Side-chain fit between a nanobody and a membrane-anchored ubiquitin-fold protein

A surface that mixes exposed hydrophobic side chains with charged and polar groups poses a difficult problem: a binder must cover the former without stripping the latter of water and leaving them unpartnered. The site considered here, formed by strands and loops of an Arabidopsis membrane-anchored ubiquitin-fold protein, is such a surface. Every structure and binding outcome below is computed, and none comes from measurement.

The target sequence is: MPEEDLVELKFRLYDGSDVGPFQYSPTATVSMLKERIVSEWPKDKKIVPKSASDIKLINAGKILENGKTVAQCKAPFDDLPKSVITMHVVVQPSPTKARPEKKIEKEEAPQRSFCSCTIM

The starting binder, a nanobody of 125 residues, is: QVQLVESGGGLVQAGGSLRLACIASGRTSGILATAWFRQAPGKEREFVAAIYSRGGRTYYGESVKGRFTISRDNAKNTVYLQMNRLKPEDTAVYFCAAKASVYTSSGYLIDIIFWGQGTQVTVSS

In silico complex, binder last:
């Protein structure tokens, strides 16, 4: 009897390269997979996600929800013997602008120059 | 984009044979595997057989092993299911499915499952 219920997953990036394969419990969640993928992301890629929220995982054309388990994400072909499930990774970097707050901190540097010319 | 069309279904007496065909069209070069599933009235869809494009490895459901044979004709983009020694329990709608790699509009390569419309197989006692 198998005492292992582990599922073998491989993550295919946009350039056709793979991360993995790795073994996971069928109860592992999609959010856990995304965290692992980001931590293992090859540094030499042109597109690099900043965090797990920057990626989507896709299996058999279906975008996987963070709260679902690996077992819940299996597609019809994934139960074949010795299968390695290849999940595809889509990186959705940078939402549009949200950086105006960063510029505010730069504007306060010039205020000091006035004080040197008076009383004192 | 992959389209699948099944054919070859029909009525046959127990002990008889049928050959189903699944003809693929469109971007067929991306097909990784083709499989047959079946669904009888009031029952869940059941895996029947699969063939991988690379290497040609085949797999069968336990209820059909030894009686059914899946094969591929590369020149015709067709996957066949030869069904021998048919039983009334084999009565179902048979669906062809293909797992294929396709490009999204964003240029990413993803795997998608495409389904045919189904073909009825009826095995009379």
């Amino acid at each position: 009897m198998p005492e292992e219920d582990l599922v073998e997953l491989k993550f295919r990036l946009y350039d056709g390269s793979d991360v993995g394969p790795f073994q996971y419990s069928p109860t592992a969640t999609v959010s856990m997979l995304k965290e692992r993928i980001v931590s293992e992301w090859p540094k030499d890629k042109k597109i690099v996600p900043k965090s797990a929220s920057d990626i989507k995982l896709i299996n058999a054309g279906k975008i996987l929800e963070n709260g679902k388990t690996v077992a819940q994400c299996k597609a019809p072909f994934d139960d074949l013997p010795k299968s390695v499930i290849t999940m595809h990774v889509v990186v959705q970097p940078s939402p549009t602008k949200a950086r105006p707050e960063k510029k505010i901190e730069k504007e306060e540097a010039p205020q000091r120059s006035f004080c040197s010319c008076t009383i004192m | 984009q992959v389209q699948l069309v099944e054919s070859g279904g029909g009525l046959v007496q127990a002990g008889g044979s049928l050959r189903l065909a699944c003809i693929a069209s469109g971007r067929t070069s991306g097909i990784l595997a083709t499989a047959w599933f079946r669904q009888a009235p009031g029952k869940e869809r059941e895996f029947v057989a699969a063939i991988y494009s690379r290497g040609g490895r085949t797999y069968y459901g336990e209820s059909v092993k030894g009686r059914f044979t899946i094969s591929r004709d590369n020149a015709k983009n067709t996957v066949y299911l030869q069904m021998n020694r048919l039983k009334p329990e084999d009565t179902a709608v048979y669906f062809c499915a293909a797992k294929a790699s396709v490009y999204t509009s964003s240029g990413y390569l993803i795997d998608i499952i495409f389904w045919g419309q189904g073909t009825q197989v009826t095995v009379s006692s």

Numbering runs sequentially along each chain and follows no antibody scheme. In the starting model, binder A33, A35, A97, K99 and I113 surround target F77, while F47, A50 and Y52 meet target L80. The binder's CDR3 loop also reaches target Y14, G61 and H88. All changes are made in the binder, and each candidate is compared with its parent, the best design up to that point.

The first candidate carries Y108I and L109N in CDR3, where Y108 rests on target Y14 and L109 makes a backbone hydrogen bond with target H88. Predicted binding is essentially unaffected, and the parent stays. In a shifted pose, I108 lies along target Y14, D15 and G16, while N109 only grazes R12 and H88. Wider coverage may offset the lost bond.

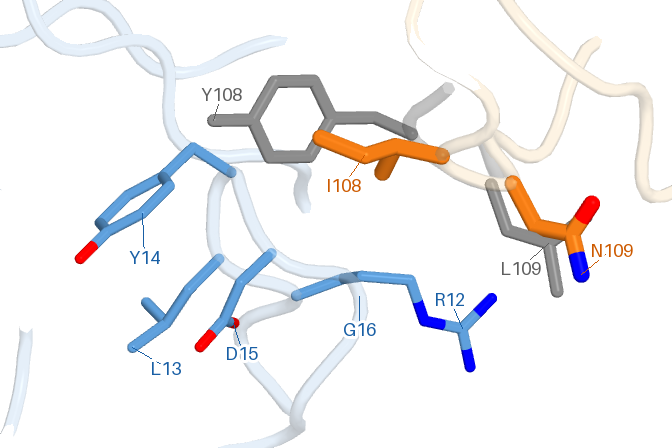
Y108I and L109N near target R12 to G16, with old side chains gray, new ones orange and target residues blue. The close-ups each come from a single predicted structure, whose polar contacts are dashed; the text counts only contacts that most of the models share.

The next candidate combines D111W and I113Y. D111 hydrogen-bonds to target G61 and H88, and I113 sits against target A60, P76 and F77. This binder is predicted to underperform the parent by a wide margin. The model cannot place it reliably; either large ring might crowd the interface, but their effects cannot be separated.

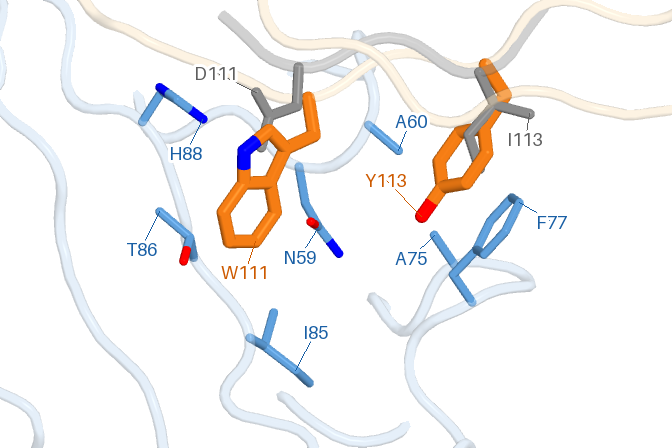
D111W and I113Y with target A60, F77, T86 and H88.

Y59L and K99F alter a CDR2 tyrosine that touches target P81 and a CDR3 lysine that lies against target F77 and forms a salt bridge with D78. All told, the variant is expected to bind much more weakly. No dependable pose emerges. Phenylalanine cannot pair with the carboxylate and leucine lacks tyrosine's flat face, so either could contribute.

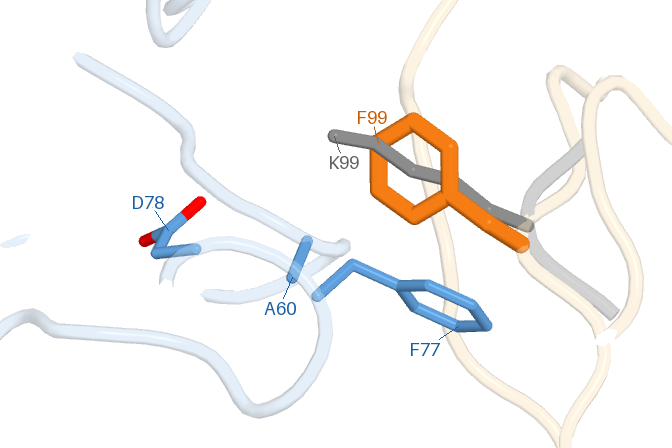
K99F beside target A60, F77 and D78.

R54E reverses a charge in CDR2 that has no steady target contact, and I112K replaces a residue that brushes target A60 and G61. Versus the parent, the variant is predicted to be about as good a binder, and it is not adopted. Neither new side chain engages the target steadily. As the pose shifts, binder Y108 gains contact with target H88, while L109 and D111 lose their backbone hydrogen bonds to it, perhaps an even trade.

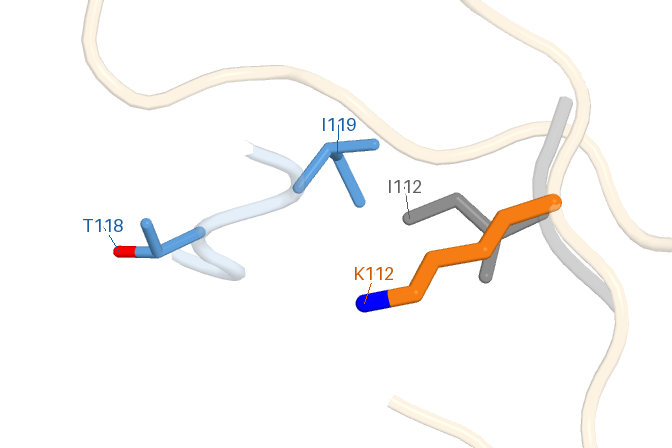
I112K with target T118 and I119.

Y59W and I110R change the residues lying against target P81 and H88, respectively. According to the prediction, this variant binds far worse than the parent. Its placement is uncertain, leaving two untested explanations: tryptophan may be too broad beside the proline, or a charge may be unwelcome beside the histidine.

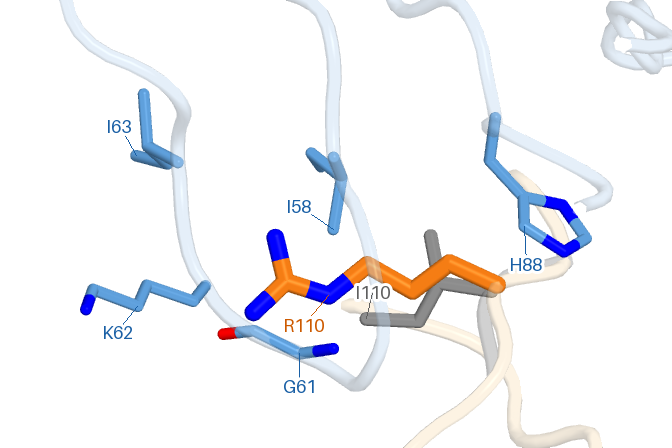
I110R near target I58, G61, K62 and H88.

Y52R and R57S both fall in CDR2, where Y52 leans on target L80 and R57 has no lasting contact. Predicted binding improves, and this candidate becomes the parent. R52 hydrogen-bonds to target S83 and the backbone of P81, while S57 stays uninvolved. The pose shifts, and binder L109 loses its backbone bond to target H88. Arginine's long reach and hydrogen-bond donors suit the oxygens of an exposed loop, which probably explains the gain, although R57S is not tested separately.

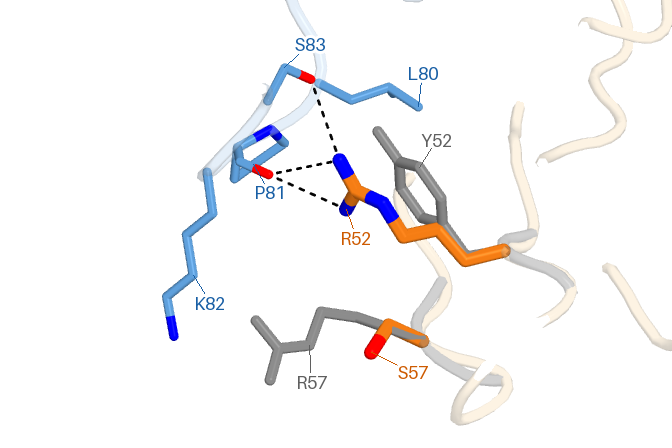
Y52R and R57S near target L80, P81, K82 and S83.

A50M and A97W enlarge two alanines that touch target L80 and F77, respectively. The resulting binder falls far short of the parent in the prediction and has no trustworthy pose. The alanines plausibly leave hollows for these target side chains, which larger residues would fill.

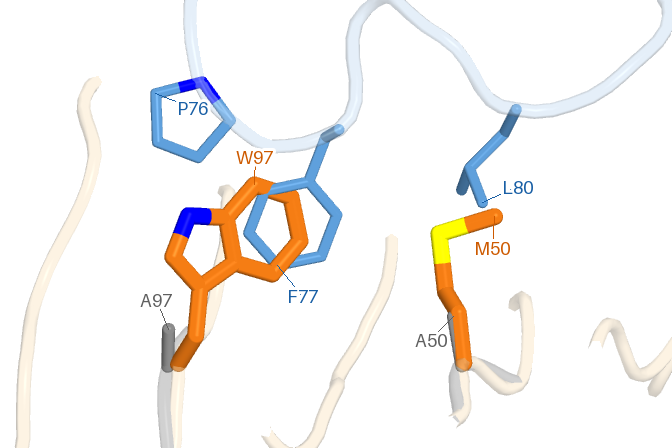
A50M and A97W with target P76, F77 and L80.

R52L replaces the arginine bonded to target P81 and S83, and I112Y replaces a residue now without steady contact. Taken together, the changes are computed to weaken binding greatly. No reliable complex is modelled. Leucine cannot make the arginine's side-chain hydrogen bonds, though the tyrosine may also be responsible.

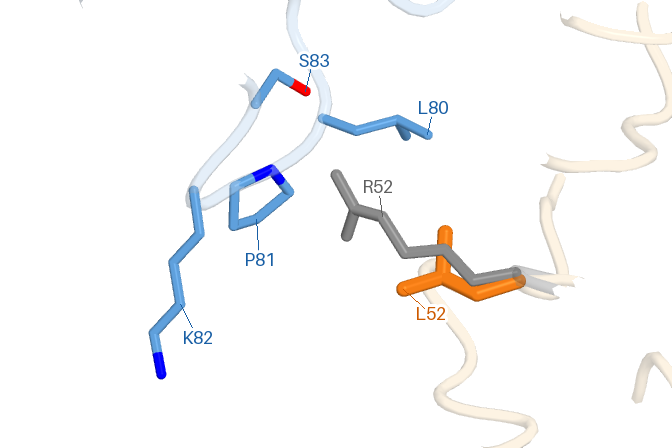
R52L beside target L80, P81, K82 and S83.

R54E returns, now with I112L; neither original residue holds a steady contact in this parent. The variant is predicted to be the stronger binder, and both changes are carried forward. The pose adjusts and L112 lightly touches target A60 and G61, while E54 remains unengaged. Since R54E brings no gain alongside I112K, leucine's fit to this small patch is a tempting explanation, but the parents differ and such faint contacts explain little.

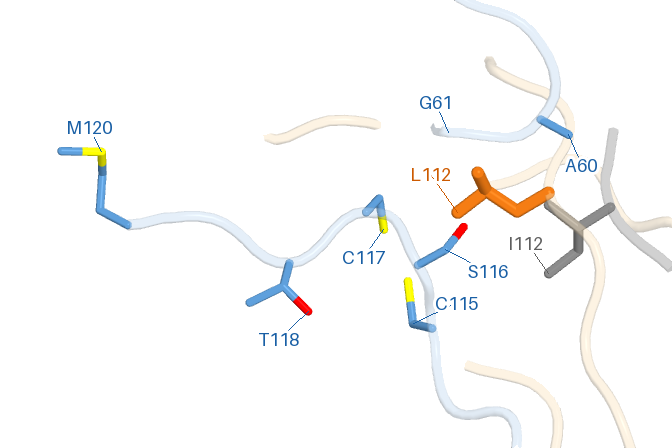
I112L with target A60, G61 and C115 to T118.

A50F and F114W enlarge the alanine against target L80 and a CDR3 phenylalanine with no consistent contact. The prediction has this variant binding far worse than the parent, with no credible pose. Crowding of target L80 is again plausible, although the tryptophan could disturb CDR3 itself.

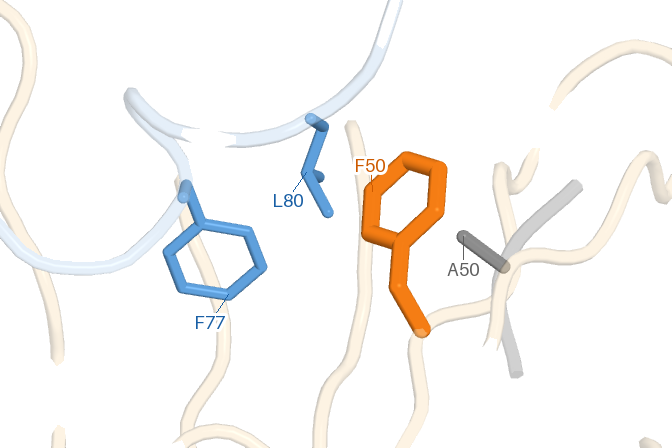
A50F beside target F77 and L80.

I110Y changes the isoleucine resting on target H88, and F114I again alters the unengaged phenylalanine. Predicted binding suffers, and the parent stays. In a shifted pose, Y110 touches target I58, G61 and H88 and hydrogen-bonds to the G61 backbone, while I114 makes no steady contact. The added contacts do not account for the decline, which might reflect the shift or lost support within the binder.

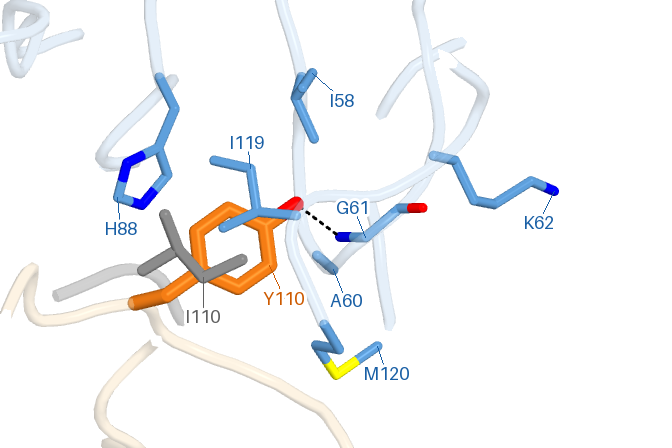
I110Y among target I58, A60, G61, K62 and H88.

In the candidate with A98I and Y108Q, the original alanine skims target F77 and the tyrosine covers target Y14 and G16. This binder roughly matches the parent in the prediction and is not kept. The pose moves, and I98 still only skims F77. Q108 lies against target H88 and hydrogen-bonds to it and to the Y14 backbone, so polar contacts may substitute for the ring's packing.

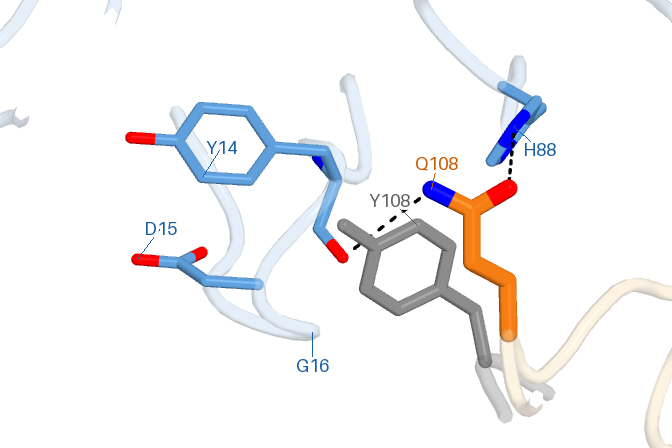
Y108Q near target Y14, D15, G16 and H88.

A50W enlarges the residue facing target L80, while I113V shortens the one against target A60, P76 and F77. Overall, the variant is expected to bind much more weakly, and its position is unresolved. Too much bulk at one hydrophobic contact, too little at the other, or both could be the cause.

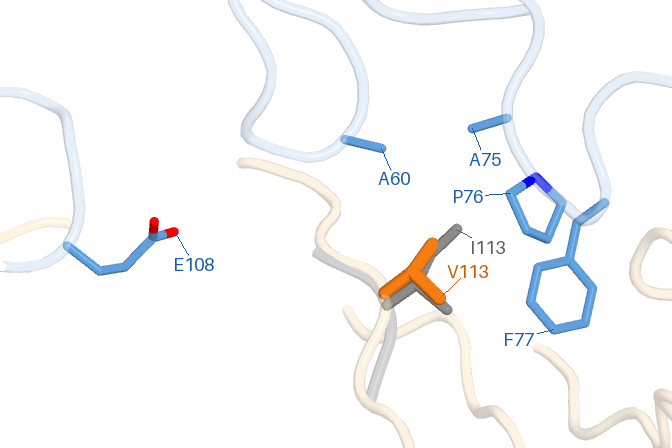
I113V with target A60, A75, P76 and F77.

Y59I replaces a ring that now spans target L80 and P81, and L112G removes the side chain brushing target A60 and G61. Against the parent, this is predicted to be by far the weaker binder. The model settles on no pose. Both changes remove nonpolar surface, and glycine may also loosen CDR3.

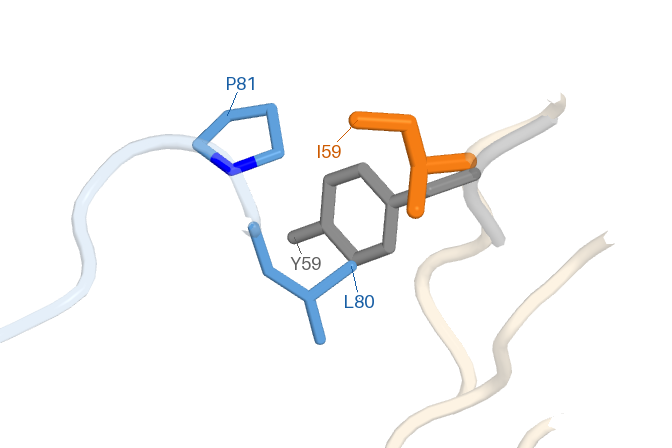
Y59I beside target L80 and P81.

A50L and L112Y add bulk opposite target L80 and beside target A60 and G61, respectively. By the prediction, the variant binds far worse than the parent and cannot be placed with assurance. Even leucine may be too large at position 50, but Y112 has also appeared in an earlier steep decline, so the cause is ambiguous.

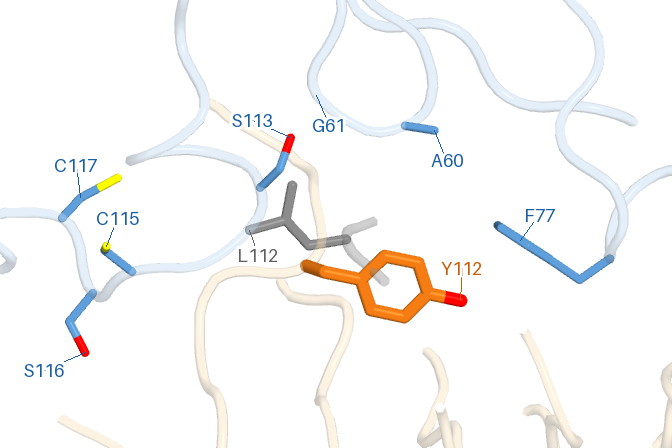
L112Y near target A60, G61 and F77.

Y108M and D111F replace a tyrosine on target Y14 and G16 and an aspartate that by now only grazes target A60, G61 and T86. Predicted binding improves, making this candidate the parent. M108 keeps the contact with Y14 and F111 settles against T86, although binder K99 loses its salt bridge to target D78. Exchanging a poorly partnered charge for a nonpolar ring may lower the cost of shedding water, but neither change is isolated. The result also suggests that the earlier trouble with D111W and I113Y is not simply an intolerance of rings at position 111.

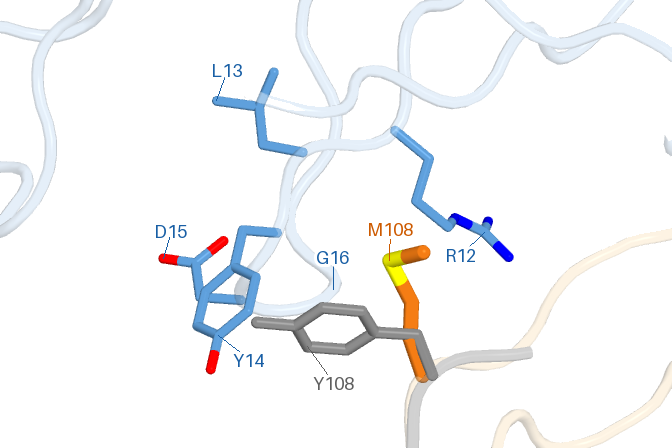
Y108M beside target R12, L13, Y14, D15 and G16.

Y59V and L109V change the tyrosine over target L80 and P81 and a leucine whose backbone bonds to target R12. This binder is predicted to underperform the parent greatly. V59 reaches P81 but no longer L80, whereas V109 keeps the backbone bond to R12 and adds one to H88. Lost coverage of L80 is the likelier cause, though the changes are again paired.

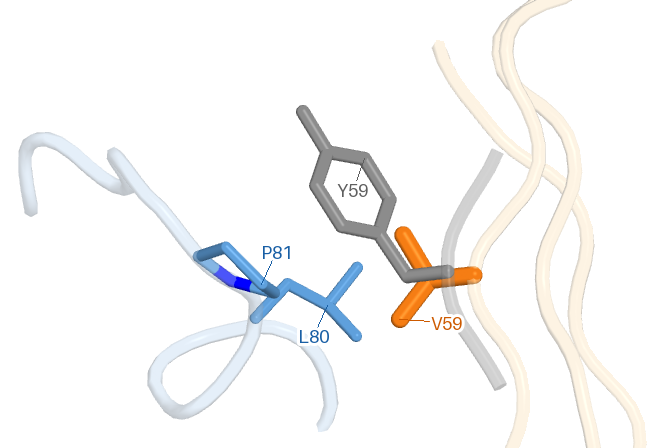
Y59V beside target L80 and P81.

The best design overall therefore carries Y52R, R54E, R57S, Y108M, D111F and I112L. It is predicted to bind far better than the starting nanobody, and its interface is modelled with confidence.

Its sequence is: QVQLVESGGGLVQAGGSLRLACIASGRTSGILATAWFRQAPGKEREFVAAIRSEGGSTYYGESVKGRFTISRDNAKNTVYLQMNRLKPEDTAVYFCAAKASVYTSSGMLIFLIFWGQGTQVTVSS

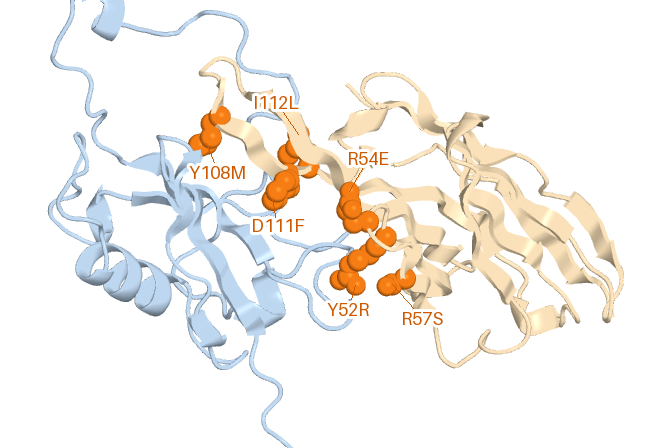
The final complex, with the target pale blue, the binder pale orange and side chains that differ from the start as orange spheres.

The predictions favor a binder that makes room for the target's loop from P76 to S83. Target F77 is received by small alanines at binder positions 33, 35 and 97, flanked by K99 and I113, while I113 and W115 cover target P76. Target L80 meets binder F47, A50 and Y59, whose ring also covers P81. Arginine at position 52 supplies hydrogen bonds to the loop's polar end. Along CDR3, the favored side chains are nonpolar: M108 on target Y14, I110 on H88, F111 on T86 and L112 on A60, with the L109 backbone bonded to target R12. Position 108 appears tolerant, and the salt bridge to target D78 dispensable.

Because every candidate carries paired changes, the cautions remain inferences. The predictions argue most consistently against enlarging binder A50 or replacing Y59, and more tentatively against bulk at 97, tyrosine at 112, or departures from isoleucine at 110 and 113. They favor close, uncrowded nonpolar contact edged by well-placed hydrogen bonds over simply adding larger side chains.